Client: The target is a SUEL-type lectin domain-containing protein from Dreissena polymorpha, possibly just one domain of it: MNCLLFNTKVIFDADIILCEEKSVTLTCSGAKKIQINWAMYGEDQGARHCTKTNTKTVRCHAENVKETVQNLCENRSSCELKASNAVFGDPCQGVYKYLHVKYTCF

The starting binder is a nanobody: EVQLVESGGGLVQAGESLRLSCAASGSLDGYDFLGWYRQPPGKQREGVAAIFSSGKILYAESVKGRFAISKANAKNTVYLQMNSLRPEDTAVYYCKVIMGPHDYWGQGTQVTVSS

Predicted complex (target, then binder):
């Protein structure tokens, strides 16, 4: 849970951080569907999301992450995501990575 | 770094219209999300209208056909046209912008609709 951030009182939009090799199910209640606003997989100065280390000089971002997440989730009531190199590719070998997704339920 | 300022709120009678503005301090080019939210008295903040980076526009069911969201590119401003206002539309209205990893919120503008 330390890499999964969500506000259950504001289900309308969510900001999810998922550490490498963890999974989450995104869910929209009612008739609402998932709309992906932004996503990244890698490490970008936010190393404290999944570690306590401030990694200021490390910037690694996998390509096409938003498109990949949209293919899995867009306009669905739920979808499962795994923060893994198998899903998104490995943008930087040997770096502990995270998946960061911003989405809205409409 | 973007600052957002809402304006255009006020006290109106049921059935009247208002146009809210959200002025951004910087360019909104490359936005990932533009939206209007509202917080009715004693209730949770809820989404009202959104423009996604694809250009898709979505509305909450309670405002469909009455509200229209738009963006004025030359002015870095997001609008919410609110027609046929009802007392239940009374709320503080907030704009939100997503630019990559960053969320930006305005401080809100009060809309009060009296019967």
């Amino acid at each position: 849970m330390n890499c999964l951030l969500f506000n259950t009182k504001v289900i309308f939009d969510a900001d999810i951080i998922l550490c490498e090799e963890k999974s989450v199910t995104l869910t929209c209640s009612g008739a609402k569907k998932i709309q992906i606003n932004w996503a990244m997989y890698g490490e970008d100065q936010g190393a404290r999301h999944c570690t306590k280390t401030n990694t200021k000089t490390v910037r690694c971002h996998a390509e096409n992450v938003k498109e990949t997440v949209q293919n899995l989730c867009e306009n669905r009531s739920s979808c499962e995501l795994k923060a893994s190199n198998a899903v998104f590719g490995d943008p930087c070998q040997g770096v502990y990575k995270y998946l960061h997704v911003k989405y809205t339920c409409f | 770094e973007v600052q957002l300022v809402e304006s255009g709120g006020g006290l109106v009678q049921a059935g009247e219209s208002l146009r809210l503005s959200c002025a951004a301090s910087g360019s909104l080019d490359g936005y990932d999300f533009l939206g209007w939210y509202r917080q009715p008295p004693g209730k949770q903040r809820e989404g009202v209208a959104a423009i996604f980076s694809s250009g898709k526009i979505l509305y909450a069911e309670s405002v469909k056909g009455r509200f229209a969201i738009s963006k004025a590119n030359a002015k870095n401003t997001v609008y919410l046209q609110m027609n046929s206002l009802r007392p239940e539309d009374t709320a503080v209205y907030y704009c939100k912008v997503i630019m990559g990893p960053h969320d930006y919120w305005g401080q809100g503008t009060q809309v009060t609709v009296s019967s």

Numbering runs sequentially along each chain. How does the nanobody sit?

Consultant: Every structure and outcome here is a computed prediction, with no laboratory measurement behind it. The binder lies mostly across the target's strands. Its framework Tyr37 hydrogen-bonds to target Asp13, which also forms a salt bridge with CDR3 Lys96. Binder Asp103 pairs with target Lys102, though close to the like charge of target Asp15.

Also in CDR3, Ile98 rests against target Asn37 and Lys102, while Pro101 meets target Trp38 and makes a backbone hydrogen bond to Lys102. In CDR1, Asp32 touches target Trp38 and Phe33 covers target Asn37. In CDR2, Ala50, Phe52 and Leu58 gather around target Gln35 and Phe106. Binder Ser53 hydrogen-bonds to target Lys66, and binder Lys56 makes polar links to target Gln35, Glu74 and Asn75.

This is our first template, meaning the best design so far, on which each mutant is built and against which it is judged.

Client: What does D32F+L58Q do?

Consultant: It is predicted to destabilize the complex greatly. The binder shifts: residue 32 moves from target Trp38 to Asn37, and residue 58 leaves target Gln35 and Phe106 for Phe12. Binder Tyr37 also loses its packing against target Asp13. Polar glutamine may suit the Phe106 ring poorly, but either replacement could be responsible.

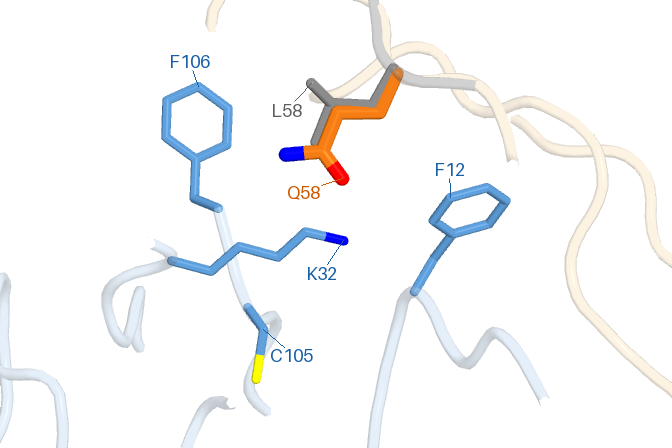
L58Q near target Phe12, Lys32, Cys105 and Phe106, with the old binder laid onto the new pose, the old side chain gray, the new orange and target residues blue. Each close-up shows one of several predicted models, with close polar atoms joined by dashes; a bond that most other predictions lack is treated as absent in the text.

Client: And F52S+D103E?

Consultant: That mutant comes out behind in the prediction. The pose moves, with Ser52 touching target Phe106 where the phenylalanine met Gln35. Binder Glu103 keeps the salt bridge to target Lys102, but now lies near target Asp13 as well as Asp15. Added repulsion and the loss of an aromatic surface are both plausible costs.

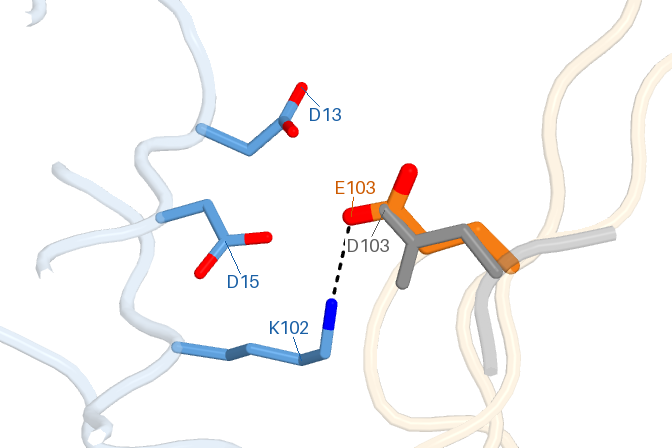
D103E beside target Asp13, Asp15 and Lys102.

Client: How does D32V+G100L fare?

Consultant: It is predicted to bind far more weakly. In the template, Asp32 leans on target Trp38 and Gly100 grazes target Trp38 and Lys102. The mutant cannot be placed reliably, so its contacts are unknown. Glycine allows backbone shapes that leucine resists, which might matter to CDR3.

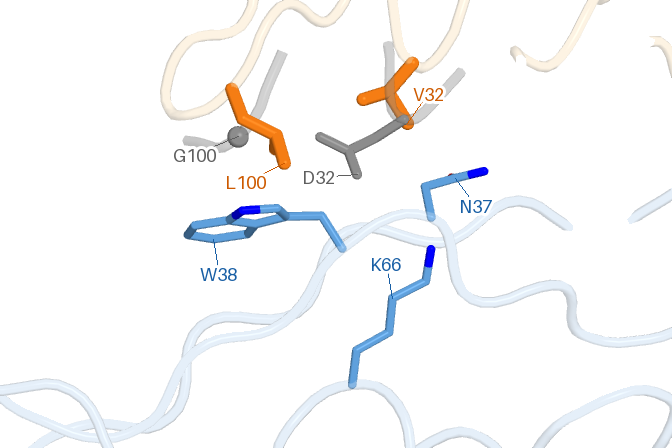
D32V+G100L with target Asn37, Trp38 and Lys66.

Client: What about F33Y+M99L?

Consultant: The prediction is essentially level, so the template stays. Binder Tyr33 covers target Asn37 as phenylalanine does, with no evident partner for its added hydroxyl. Binder position 99 has no lasting contact as either methionine or leucine.

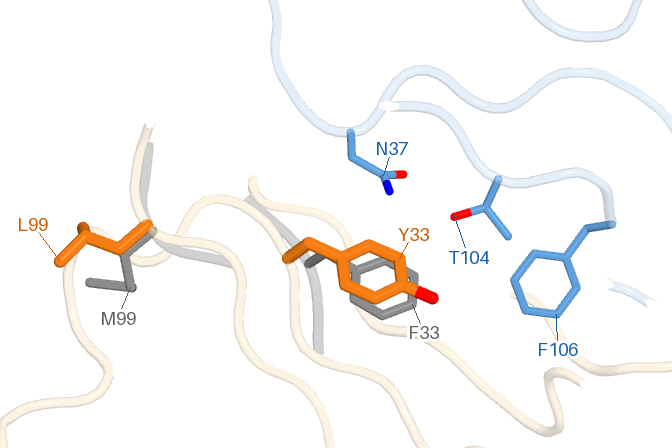
F33Y+M99L with target Asn37, Thr104 and Phe106.

Client: What happens with F33L+S53W?

Consultant: Predicted binding is weaker. Binder Leu33 only brushes target Asn37 and Thr104, and Trp53 lies against target Lys66 without the hydrogen bond serine makes. Binder Ile98 also leaves Asn37, and Pro101 loses its backbone bond to target Lys102. Trading a polar bond for bulk may hurt, though the replacements cannot be separated here.

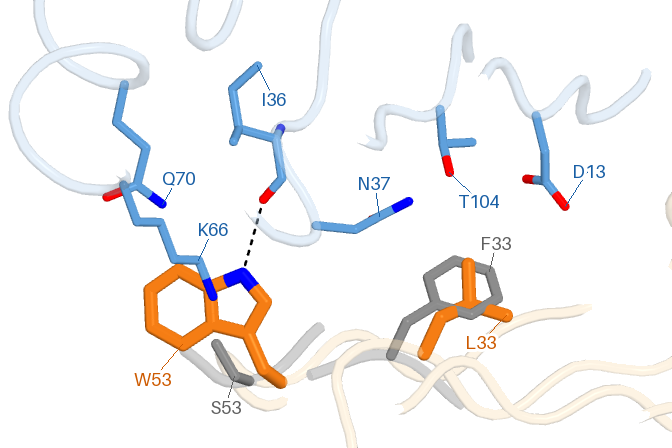
F33L+S53W among target Asp13, Ile36, Asn37, Lys66, Gln70 and Thr104.

Client: And G100F+P101L, side by side in CDR3?

Consultant: This one falls far behind in the prediction. No dependable arrangement replaces the template's, where Gly100 and Pro101 sit by target Trp38 and Lys102. Flexible glycine beside rigid proline often shapes a tight turn, so replacing both may reshape the loop.

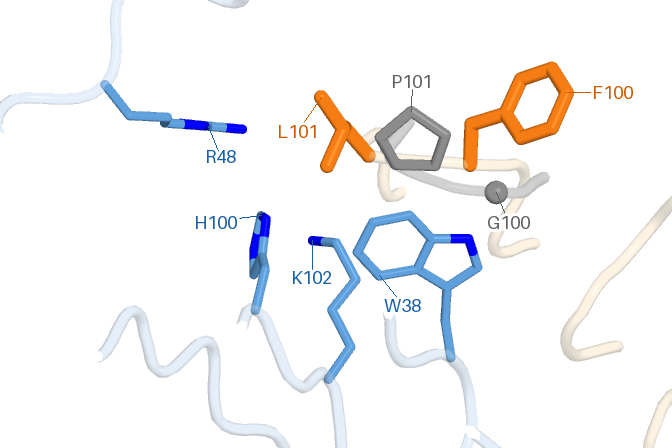
G100F+P101L with target Trp38, Arg48, His100 and Lys102.

Client: How about L58A+H102Y?

Consultant: It is predicted to bind more tightly, and both replacements enter the template. Binder Ala58 keeps leucine's contact with target Phe106 while giving up Gln35. Binder residue 102 only skims target Lys102, before and after. A smaller side chain may let CDR2 settle better, since binder Phe52 now spans target Gln35, Thr104 and Phe106, but neither replacement can take the credit alone.

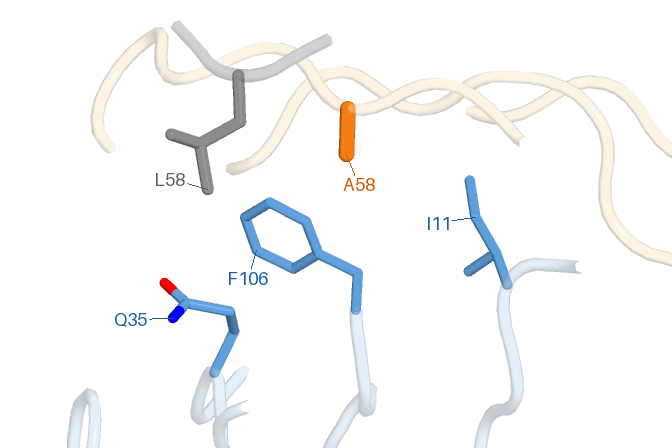
L58A near target Ile11, Gln35 and Phe106.

Client: On that template, what does I98D+P101W do?

Consultant: It is predicted to destabilize the complex severely, leaving the binder's position uncertain. Template Ile98 lies along target Lys102, and Pro101 engages both that lysine and target Trp38. Aspartate could in principle pair with lysine, but it removes hydrophobic surface, while tryptophan replaces proline's constraint with bulk. Either might unsettle CDR3.

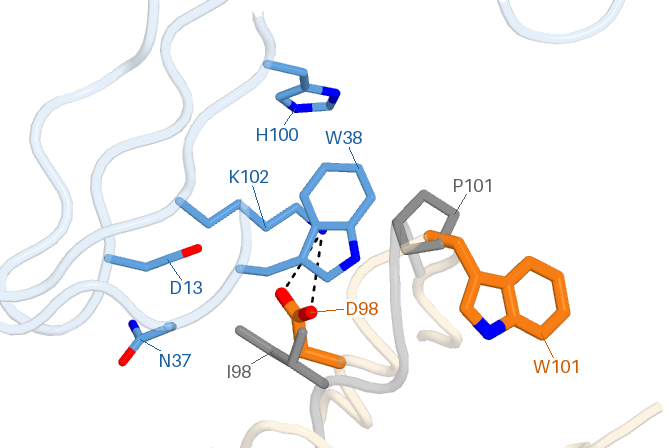
I98D+P101W with target Asp13, Asn37, Trp38, His100 and Lys102.

Client: What comes of A50Y+G100W?

Consultant: Much weaker binding is predicted. Binder Ala50 has no regular partner in this template, whereas Tyr50 reaches target Ile11 and Thr104 and hydrogen-bonds to Asp13. Binder Trp100 presses against target Trp38 and His61, where glycine makes only light contact. Yet the pose shifts, and binder Pro101 loses both target Trp38 and Lys102. The large rings seem to gain their contacts by displacing the existing fit.

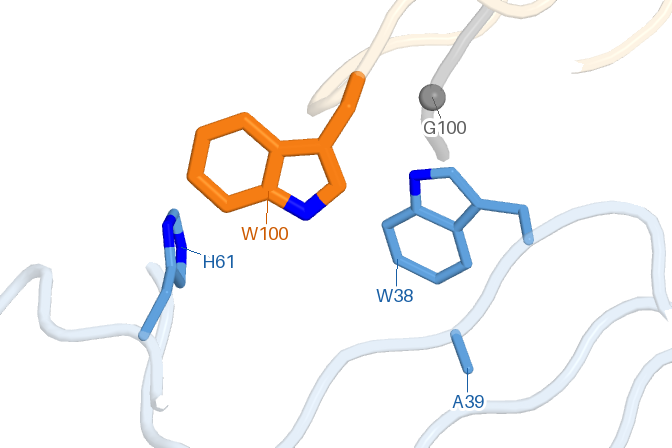
G100W beside target Trp38, Ala39 and His61.

Client: And D32I+A58V?

Consultant: The mutant trails the template by a wide margin in the prediction. Locally little is lost: Ile32 retains target Trp38, and Val58 retains target Phe106 while adding Phe12. But the binder moves, separating its Phe33 from target Asn37, its Phe52 from target Gln35 and its Ser53 from target Lys66. Both new side chains branch next to the backbone, which may be awkward here.

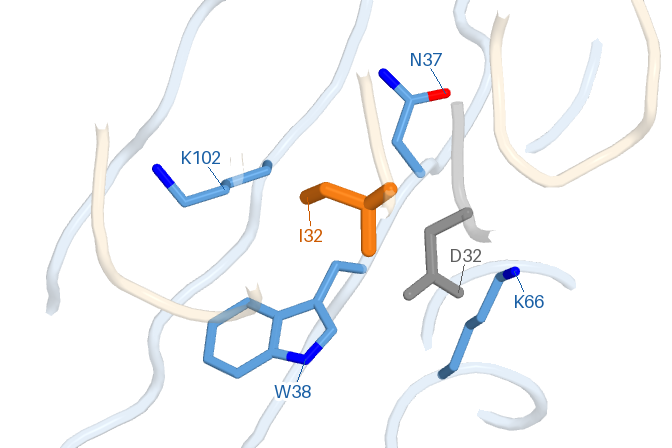
D32I with target Asn37, Trp38, Lys66 and Lys102.

Client: Where does D32S+F33M land?

Consultant: It comes out behind in the prediction. Binder residue 32 leaves target Trp38 for Asn37, hydrogen-bonding to its backbone. Met33 only grazes target Asn37 and Asp13, and binder Pro101 loses its backbone bond to target Lys102. The new hydrogen bond apparently does not repay what is given up.

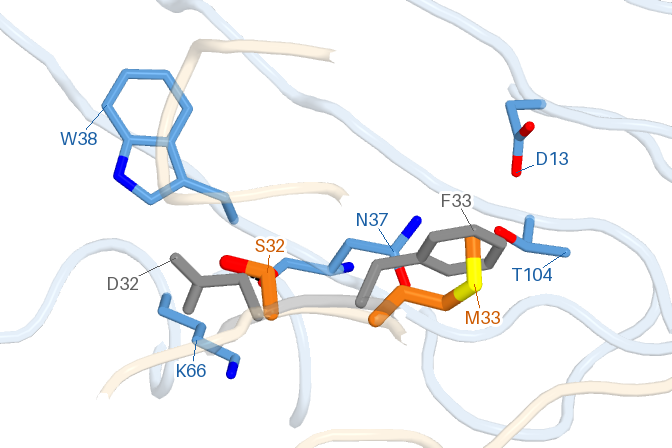
D32S+F33M among target Asp13, Asn37, Trp38, Lys66 and Thr104.

Client: What about A58W+D103Y?

Consultant: The complex is predicted to be much less stable, with no trustworthy pose to inspect. Tyrosine cannot reproduce the salt bridge from binder Asp103 to target Lys102, even if it removes repulsion from target Asp15. Tryptophan may also crowd the spot where binder Ala58 meets target Phe106.

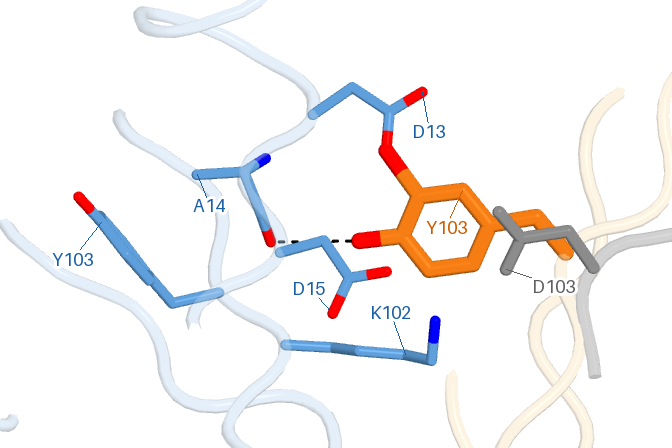
D103Y near target Asp13, Ala14, Asp15, Lys102 and Tyr103.

Client: How does Y59N+G100L compare?

Consultant: It is expected to bind far more weakly, and its placement is unresolved. Binder Tyr59 has no steady hold on the target, though it might support the nanobody's own fold. Leucine again replaces Gly100 beside target Trp38 and Lys102, which casts suspicion on that shared replacement without isolating it.

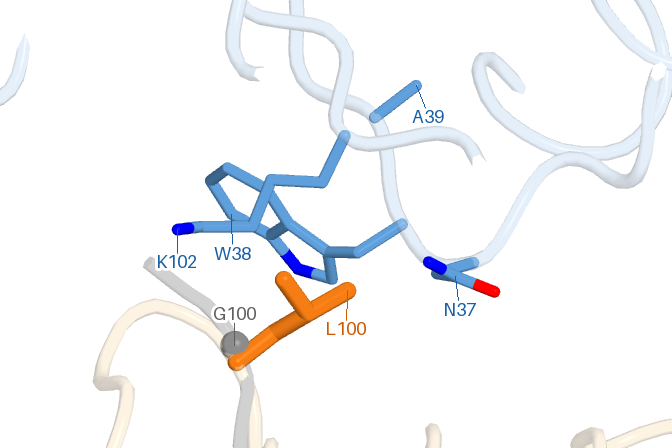
G100L near target Asn37, Trp38, Ala39 and Lys102, with the mutant laid onto the template's pose.

Client: And A50D+A58P?

Consultant: The prediction puts it far behind. Binder Pro58 touches target Phe106 as alanine does, and Asp50 gains only faint contact with target Ile11 and Thr104. Those contacts do not explain so large a drop. An unpaired charge or proline's restriction of the backbone might.

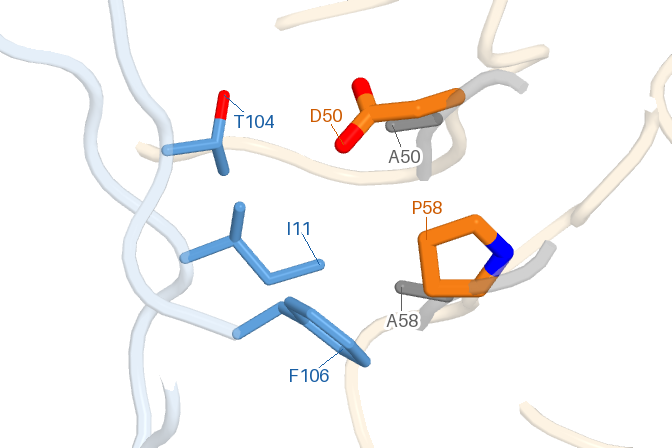
A50D+A58P with target Ile11, Thr104 and Phe106.

Client: What does S53Y+A58W give?

Consultant: It is predicted to destabilize the complex sharply. Binder Tyr53 exchanges serine's hydrogen bond to target Lys66 for packing, and bonds to target Gln70 instead. Trp58 stays on target Phe106. Binder Asp32 gains a salt bridge to Lys66, while binder Lys56 loses its bond to target Asn75. Extra bulk in CDR2 may cost more than the new interactions return.

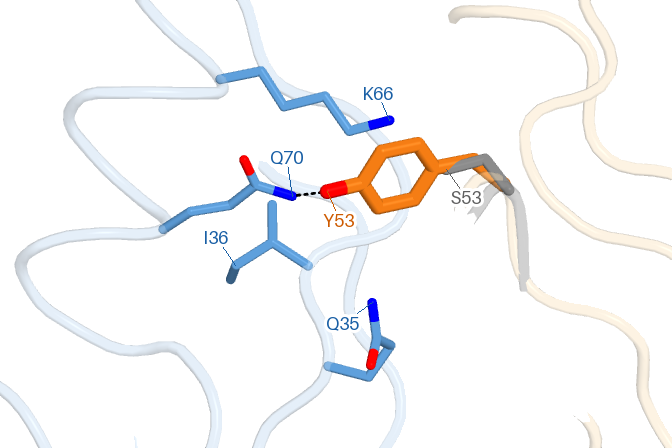
S53Y beside target Gln35, Ile36, Lys66 and Gln70.

Client: How about F33L+G100S?

Consultant: Modelled binding is much weaker. Binder Leu33 makes only glancing contact with target Asn37 and Thr104, whereas phenylalanine sits firmly on Asn37. Ser100 meets target Trp38 more fully than glycine does. Even a small side chain there may disturb the loop, although the looser fit at 33 could contribute.

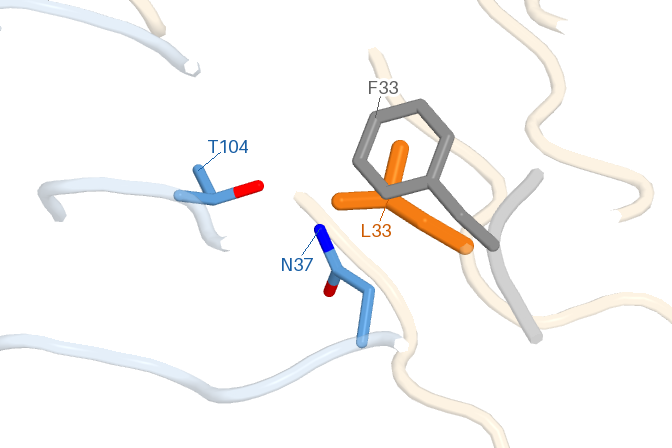
F33L with target Asn37 and Thr104.

Client: And F52Y+Y102H?

Consultant: That pair comes out far behind in the prediction. Binder Tyr52 keeps target Gln35 and hydrogen-bonds to Thr104, but gives up phenylalanine's packing against Thr104 and Phe106. The restored binder His102, like the tyrosine, hardly reaches target Lys102. The cost could lie in the lost packing, in undoing H102Y, or in both.

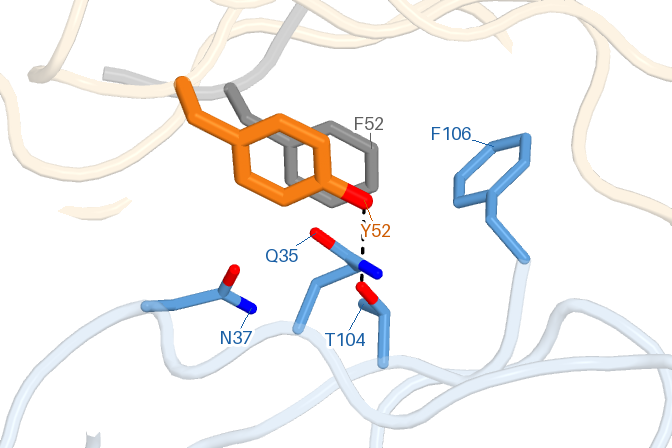
F52Y among target Gln35, Asn37, Thr104 and Phe106.

Client: What happens with F33L+M99R?

Consultant: It is predicted to stabilize the complex, and becomes the template. Here binder Leu33 holds phenylalanine's contact with target Asn37, while Arg99, like methionine, finds no steady partner. Binder Gly47 gains a backbone-to-backbone hydrogen bond with target Ile11, and binder Asp103 is no longer close to target Asp15, although Pro101 loses its bond to target Lys102. F33L also appears in mutants that fall behind, so leucine is no general improvement. Arginine may help indirectly, but the gain belongs to the pair.

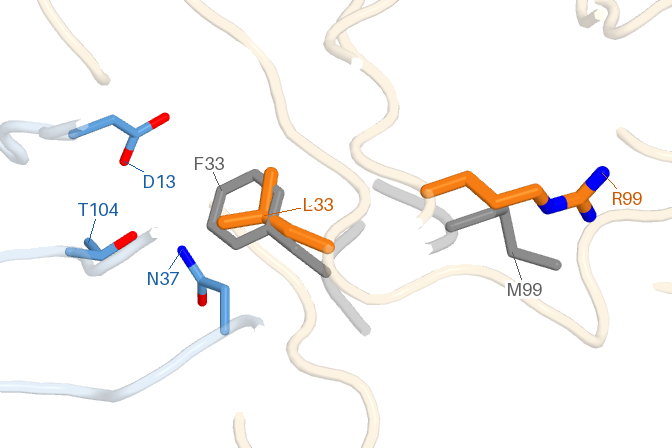
F33L+M99R with target Asp13, Asn37 and Thr104.

Client: Which design is best overall?

Consultant: The one carrying F33L+L58A+M99R+H102Y. It is predicted to bind far more tightly than the start, with a confidently modelled interface. Its sequence is: EVQLVESGGGLVQAGESLRLSCAASGSLDGYDLLGWYRQPPGKQREGVAAIFSSGKIAYAESVKGRFAISKANAKNTVYLQMNSLRPEDTAVYYCKVIRGPYDYWGQGTQVTVSS

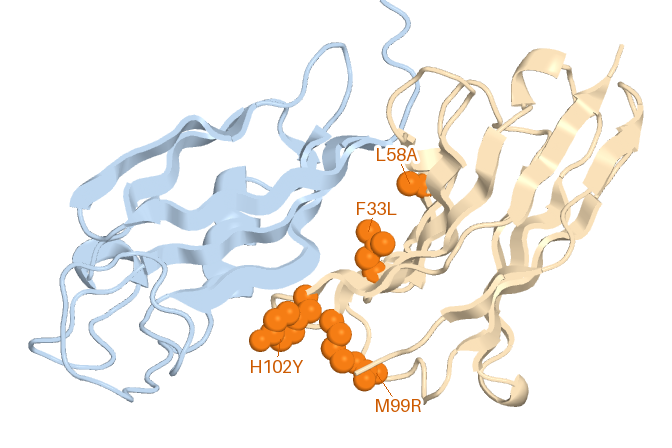
The whole final complex, with the target pale blue, the binder pale orange and the side chains of F33L+L58A+M99R+H102Y as orange spheres.

Client: So what does this target want from a binder?

Consultant: The predictions favor matched polar partners: binder Tyr37 and Lys96 for target Asp13, binder Asp103 for target Lys102, a small hydroxyl at binder 53 for target Lys66, and binder Lys56 for target Asn75. Framework Gly47 and Glu61 add backbone bonds to target Ile11 and Lys9.

For packing, they favor Phe52 across target Gln35, Thr104 and Phe106, with a small Ala58 beside that last ring. Binder Asp32 and a hydrophobic residue at 33 cover target Asn37 and Trp38. In CDR3, Ile98 lies along target Lys102, and Gly100 and Pro101 stay compact by Trp38.

They disfavor replacing binder Asp32, Gly100, Pro101 or Asp103, and adding bulk at binder 50, 53 or 58, although every such replacement comes paired with another. Each mutant noted as shifting the pose falls behind despite fresh contacts, so the predictions favor refining the existing fit over reaching for more surface.